# Shaping a nanobody against a BIG2 domain-containing protein

The starting design is a 123-residue nanobody set against a BIG2 domain-containing protein from Acidobacteriota, possibly just one domain of it. Every structure and outcome here comes from computer predictions assessed at the interface, with nothing measured.

Target: MAIGILLAGFLLPSCGFKRKLVSITMIPSTATLTGPGVNIQFQAIGNYEHPPDHGDISNSVNWASAAPQIVTIDQAGLATSTTGCGTGITITATAHSDPHDSESGVVIGTATVAVAQPGGICP

Starting nanobody: QVQLVESGGGLAKPGGSLRLSCVATGTISSINFMGWYRQAPGKDRELVAEIKSDGFALYADSVKGRFTISRDDAKNAVYLQMSDLKSEDTAVYYCNIHLFEVIGGRPIKYDYWGQGTRVTVSS

Folding the sequences together gives this model.
């Protein structure tokens, strides 16, 4: 009795078995924007295990500003000051540890922004 | 004009220890990532360990628990303490640094490599 196993039909392309994202490094980690309409580009650098590696994932993370009325951030990580003022404003970049599995863990990178206005005048 | 000078390689017996050192010289802003790669004969270069400016470190699975990476930012130096050495650790070890400067509101990456220091583990 010969048991032939056709493994070609059982060998699916590997998906979801990728490096594990373990942290996000924000570049820059702090910034001060002076005046309205000033731009700064943030980068999110993903740090991985298995094997260890890092890479730019700025276009693959969810970007958020803790105070968008003072500093906004777009989906590519470009921050823009408004006419508001503030210090200690958190910019976050959020991704799953496996980008192909929404059930995997959540990894968050943070940066801190201050917005100042010319002459120190804030509304 | 950044140069990396590695030292500390050489011959070790199995179970022995070596400490690799790498000092970056030249006009250098803050270094975001410092690390060690290795290349064994007939193999691709692999990341061994990397340490970020906040002290968070990543290791290849094959060296976890045996190797320790550390950095000294006052000296712009990175170290690799290698313990419980094995024959499979035989390779040329390369120091690597990455730094970013924000120019015109945009992060620019600078990447530098050392010349390599040979580690040989044999009876």
């Amino acid at each position: 009795m010969a048991i032939g196993i056709l493994l070609a039909g059982f060998l699916l392309p590997s998906c979801g078995f990728k490096r594990k994202l373990v942290s996000i490094t924000m570049i820059p980690s702090t910034a001060t924007l002076t005046g309205p309409g000033v731009n700064i580009q943030f980068q999110a650098i993903g740090n991985y295990e298995h094997p260890p590696d890092h890479g730019d994932i700025s276009n693959s993370v969810n970007w958020a500003s803790a105070a968008p009325q003072i500093v906004t951030i777009d989906q590519a990580g470009l921050a823009t000051s408004t006419t508001g003022c503030g210090t200690g404003i958190t910019i976050t970049a959020t991704a799953h540890s496996d980008p192909h599995d929404s059930e995997s863990g959540v990894v968050i990178g943070t940066a801190t922004v201050a917005v100042a206005q010319p002459g120190g005048i804030c509304p | 004009q950044v140069q990396l000078v590695e030292s500390g390689g050489g011959l070790a017996k199995p179970g022995g220890s070596l400490r690799l050192s790498c000092v970056a010289t030249g006009t250098i802003s803050s270094i975001n990532f410092m690390g060690w790669y290795r290349q064994a004969p007939g193999k691709d270069r692999e990341l061994v360990a990397e340490i970020k400016s906040d002290g968070f470190a990543l290791y290849a699975d094959s060296v976890k628990g045996r190797f320790t990476i550390s950095r000294d930012d006052a000296k712009n130096a990175v170290y690799l303490q290698m313990s419980d050495l094995k024959s499979e650790d035989t390779a040329v070890y390369y120091c690597n640094i990455h730094l970013f400067e924000v120019i015109g509101g945009r992060p620019i990456k600078y990447d530098y490599w050392g010349q390599g220091t040979r580690v040989t583990v044999s009876s």

Numbering runs sequentially along each chain, without an antibody scheme.

The binder's Phe33 and Phe100 cover target strand residues Thr25, Ile27 and Ile45, while its Glu50 and His98 hydrogen-bond to the target's His54. On one side, CDR3 reaches target residues Pro28, Ile40, Gln41 and Gln43. On the other, the framework meets the target loop carrying His50 and Pro52. Each variant is compared with the working design, the best one so far.

## 1. Aspartate at 33, alanine at 102

With aspartate in place of Phe33 in CDR1 and alanine in place of Val102 in CDR3, the predicted interface is far worse. Phe33 covered the target's Thr25, Ile45 and His54, and Val102 touched its Pro28 and Ile40. The variant has no reliable pose. Both swaps remove nonpolar surface, but their effects cannot be separated, and both are dropped.

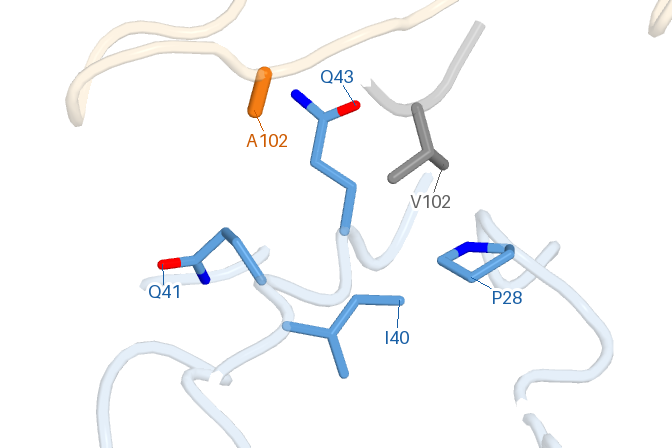
Alanine (orange) in place of Val102 (gray), overlaid on the earlier pose near target residues Pro28, Ile40, Gln41 and Gln43 (blue). Here and below, any dashes link polar atoms that lie close in one sampled model; the text goes by what most predictions agree on, which may be fewer bonds.

## 2. Phenylalanine at 53

Once CDR2 has phenylalanine in place of Ser53, predicted affinity rises. The serine made no lasting contact, whereas the ring lies against the target's Thr25, Ile27 and Ser29, probably burying surface that serine is too small to cover. The binder's Ile31 also reaches target Ile27 and Pro28, and its Lys52 gains a hydrogen bond to target Asn47. This becomes the working design.

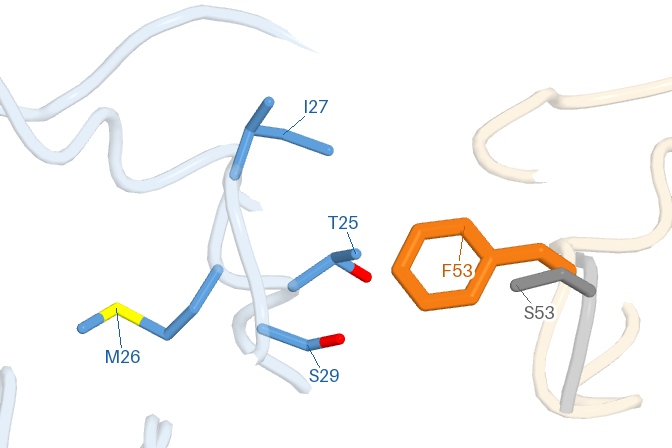
Phenylalanine in place of Ser53, with target residues Thr25, Ile27 and Ser29.

## 3. Methionine at 102

With methionine in place of Val102, the binder is expected to outbind the working design. Both side chains touch the target's Pro28 and Ile40, so the longer, more flexible one may simply fit that nonpolar patch better.

Elsewhere, binder Phe33 picks up target Ile27 and binder Phe56 picks up target Asn47, while the binder's Lys52 stops packing on Asn47 and its Phe53 leaves target Ser29. Methionine is carried forward.

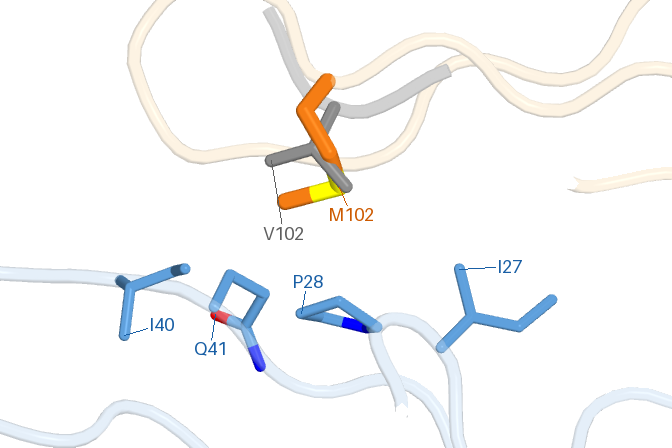
Methionine in place of Val102, with target residues Ile27, Pro28 and Ile40.

## 4. Threonine at 99

For the variant with threonine in place of Leu99 in CDR3, modelled binding is far worse. Neither residue keeps contact with the target. Yet the binder's Ile31, Phe33 and Phe53 all lose target Ile27, while its Asn32 gains that residue and Phe53 regains target Ser29. Leucine may support the binder's loops from within, an indirect role that would explain the rearrangement. Leu99 stays.

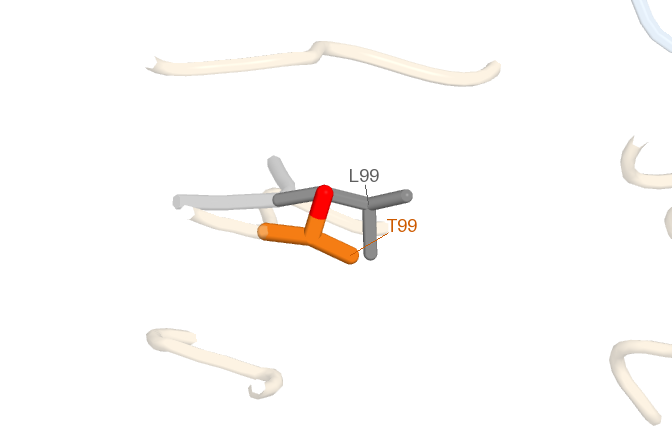
Threonine in place of Leu99, with no target residue close enough to show.

## 5. Serine at 50

With serine in place of Glu50 in CDR2, computed affinity falls sharply. Glutamate hydrogen-bonded to the target's His54, and without it no dependable pose emerges. Serine is uncharged and probably too short to reach the histidine ring. The swap is discarded.

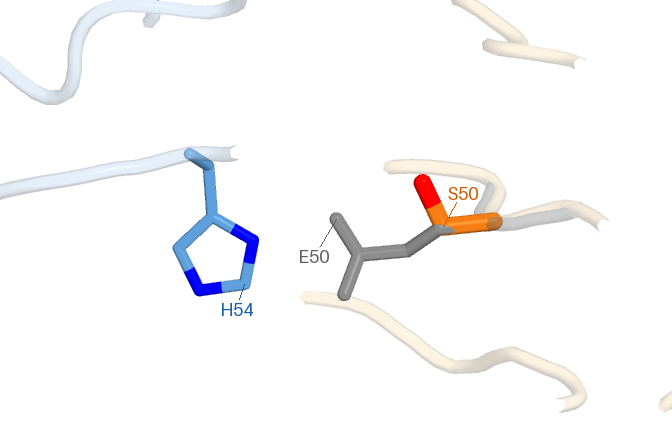
Serine in place of Glu50, overlaid on the earlier pose beside target His54.

## 6. Valine at 33

A binder carrying valine in place of Phe33 is predicted to fall far behind the working design. The ring spanned the target's Thr25, Ile27, Ile45 and His54, and the variant cannot be placed with confidence. Since valine is also hydrophobic, this spot seems to need the size or flat shape of the ring, which is retained.

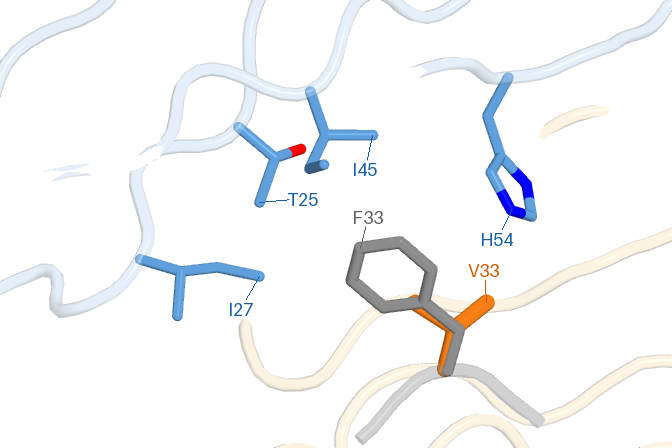
Valine in place of Phe33, overlaid on the earlier pose with target residues Thr25, Ile27, Ile45 and His54.

## 7. Lysine at 56

For the variant with lysine in place of Phe56 in CDR2, the predicted interface is much poorer. Phenylalanine rested on the target's Val22, Ser23 and Asn47, while the lysine version finds no convincing pose. A flexible, charged chain is probably a poor cover for this uncharged patch. Phe56 remains.

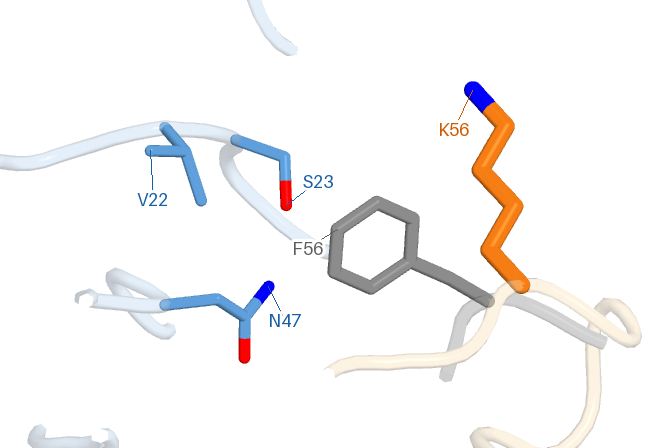
Lysine in place of Phe56, with target residues Val22, Ser23 and Asn47.

## 8. Leucine at 31, isoleucine at 58

With leucine in place of Ile31 in CDR1 and isoleucine in place of Leu58 in CDR2, predicted affinity goes up. Binder residue 31 moves from target Ile27 to Pro28, and residue 58 trades target Asn47 for Glu49, Pro52 and Asp53. The binder's Lys52, Ala60 and Phe100 gain packing on target Asn47, Pro52 and Ile45 respectively, while its Phe33 loses target Ile27 and its Phe56 loses Asn47.

The swaps change only side-chain branching, which suggests a better shape match, though neither can be credited alone. Both enter the working design.

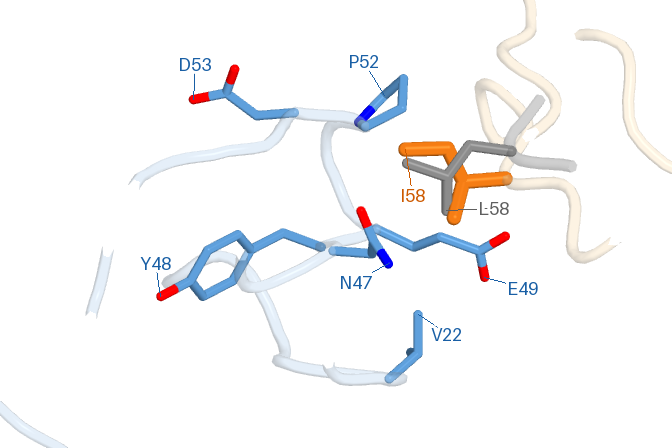
Isoleucine in place of Leu58, with target residues Asn47, Glu49, Pro52 and Asp53.

## 9. Serine at 58, glutamine at 100

With serine in place of Ile58 and glutamine in place of Phe100 in CDR3, the binder is expected to underperform the working design badly. Ile58 lay against the target's Glu49, Pro52 and Asp53, and Phe100 against its Ile27 and Ile45. No trustworthy pose remains. Making two packing residues polar is a plausible cause, though either swap might dominate. Neither is kept.

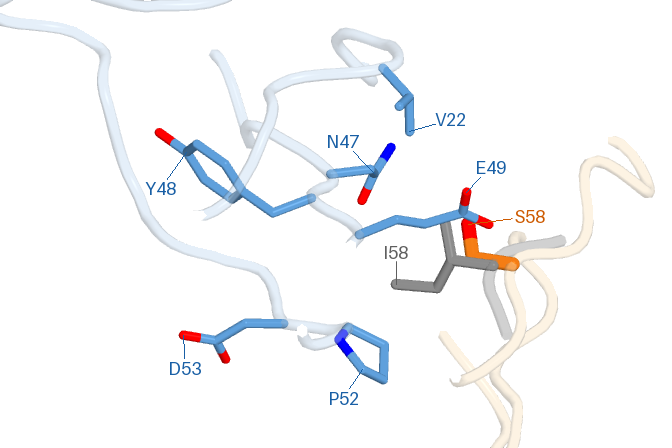
Serine in place of Ile58, overlaid on the earlier pose with target residues Glu49, Pro52 and Asp53.

## 10. Glutamine at 52

For the variant with glutamine in place of Lys52 in CDR2, modelled binding is worse. Lysine both packed on and hydrogen-bonded to the target's Asn47. Glutamine bonds to Asn47 and target Thr25 but gives up the packing.

Although binder Phe56 regains Asn47, the binder's Ala60, His98 and Phe100 lose their packing on target Pro52, His54 and Ile45 respectively. Those scattered losses may outweigh the extra hydrogen bond, and Lys52 stays.

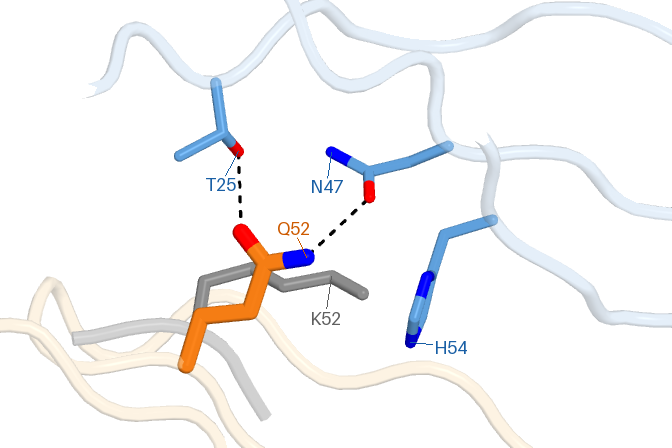
Glutamine in place of Lys52, with target residues Thr25, Asn47 and His54.

## 11. Aspartate at 30

With aspartate in place of Ser30 in CDR1, computed affinity holds about steady. Neither side chain has a persistent target contact, so the new charge probably faces solvent. The working design is unchanged.

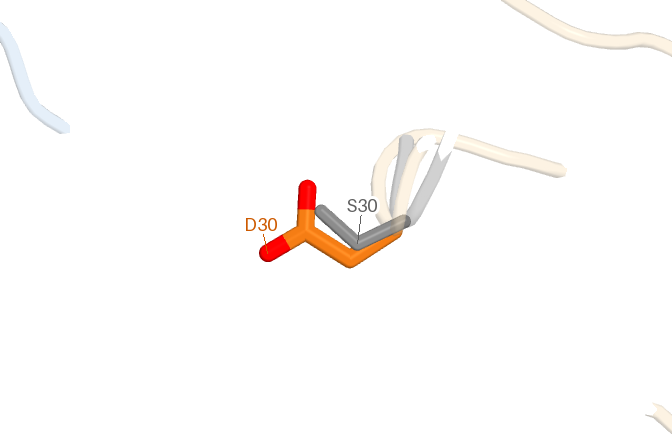
Aspartate in place of Ser30, with no target residue near enough to draw.

## 12. Lysine at 50

A binder with lysine in place of Glu50 is predicted to trail the working design by a wide margin. Glutamate bonded to the target's His54, and the lysine variant has no credible pose. Lysine has length but cannot accept a hydrogen bond, so together with the serine result, this suggests a need for an acceptor with enough reach. Glutamate stays.

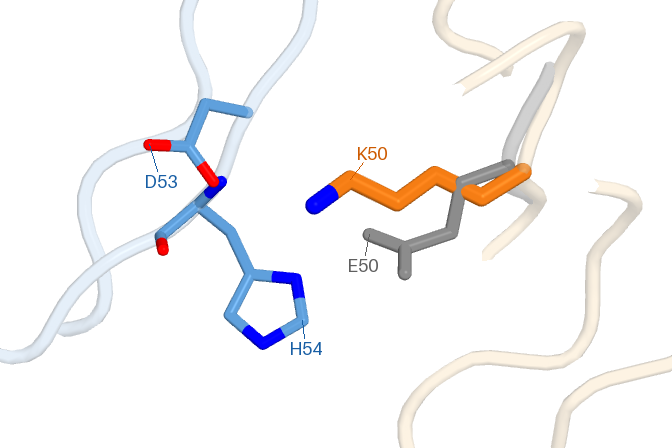
Lysine in place of Glu50, overlaid on the earlier pose near target residues Asp53 and His54.

## 13. Leucine at 98

For the variant with leucine in place of His98 in CDR3, predicted binding is much the same. Leucine packs against the target's His54 just as histidine did, although the binder's Lys109 loses its hydrogen bond to that residue. Filling the space seems to matter more here than polarity. The swap is not adopted.

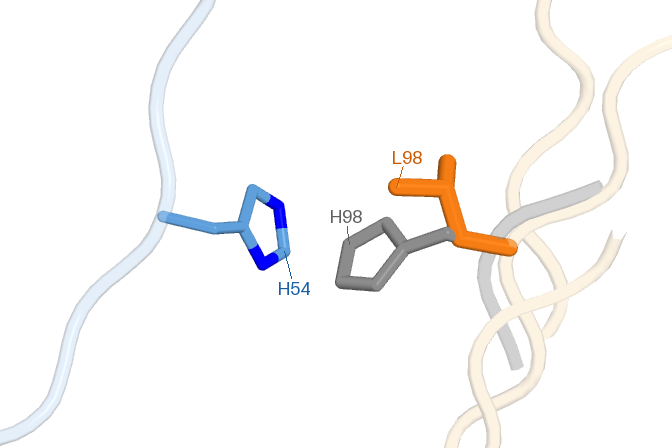
Leucine in place of His98, beside target His54.

## 14. Proline at 52, aspartate at 101

With proline in place of Lys52 and aspartate in place of Glu101 in CDR3, modelled affinity barely moves. The proline packs on target Thr25, giving up lysine's contacts with target Asn47, and binder residue 101 has no regular contact in either form.

The binder's Asp54 now bonds to and packs on Thr25, and its Leu31 reaches target Ile27, while its Phe33 and Lys109 lose target His54. Gains and losses appear to balance, so lysine is dispensable at least in this pairing. Neither swap is carried forward.

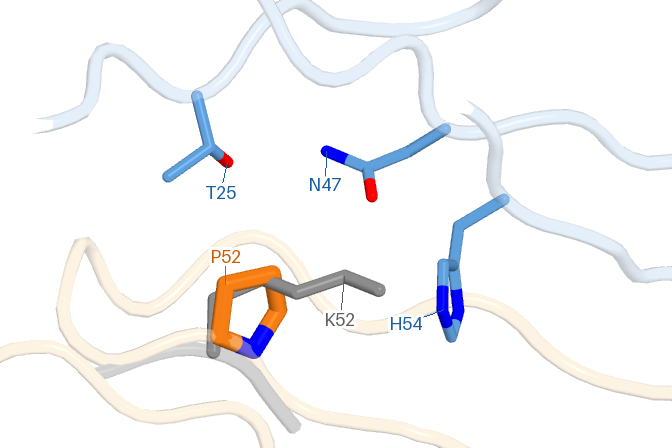
Proline in place of Lys52, with target residues Thr25, Asn47 and His54.

## 15. Aspartate at 30, serine at 32

With aspartate in place of Ser30 and serine in place of Asn32, both in CDR1, the binder is expected to track the working design closely. Neither position holds a target contact before or after, which may explain the tolerance. Binder Phe100 loses target Ile45 at no evident cost. The working design stands.

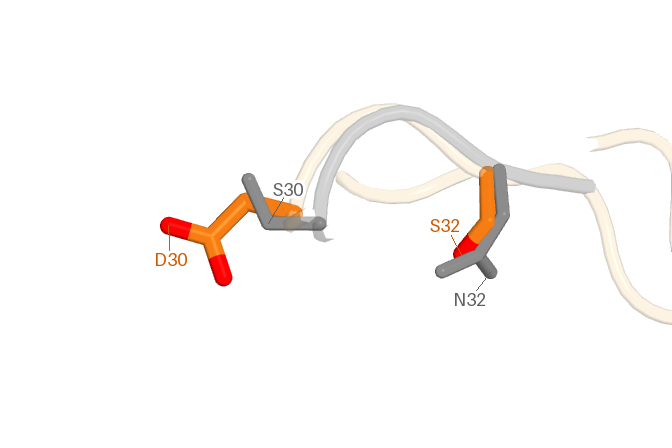
Aspartate in place of Ser30 and serine in place of Asn32, with no target residue close by.

## What this target wants

The best design is variant 8, which carries Leu31, Phe53, Ile58 and Met102. It has a confidently modelled interface and is predicted to bind far better than the start.

Final nanobody: QVQLVESGGGLAKPGGSLRLSCVATGTISSLNFMGWYRQAPGKDRELVAEIKFDGFAIYADSVKGRFTISRDDAKNAVYLQMSDLKSEDTAVYYCNIHLFEMIGGRPIKYDYWGQGTRVTVSS

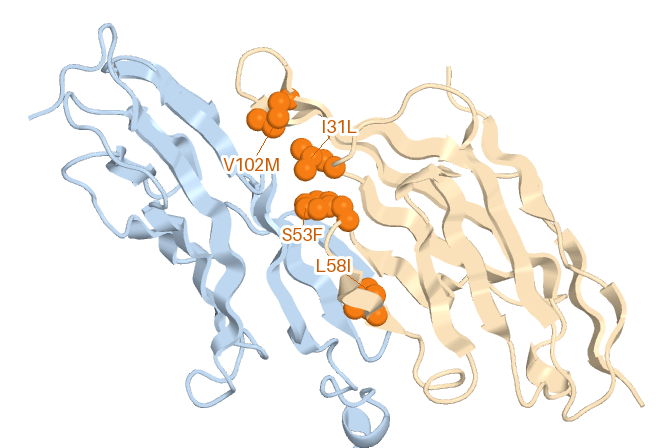
The final complex, with the target in pale blue, the binder in pale orange and the changed side chains as orange spheres.

The predictions favor broad nonpolar cover of the target's strands. That means aromatic rings at binder positions 33 and 53 over target Thr25, Ile27 and Ile45, another at 56 over target Val22 and Ser23, and methionine at 102 against target Pro28 and Ile40. Binder Leu31, Ile58 and Phe100 fit the same pattern, though they were changed only in paired swaps.

The clearest polar preference is binder Glu50 facing target His54. The binder's Leu99 is also worth keeping despite having no steady target contact, while its positions 30, 32, 98 and 101 tolerate the swaps tried. The models argue against shrinking the binder's Phe33, putting lysine at 56, replacing Glu50 with serine or lysine, using glutamine at 52 or threonine at 99, and making 58 and 100 polar together.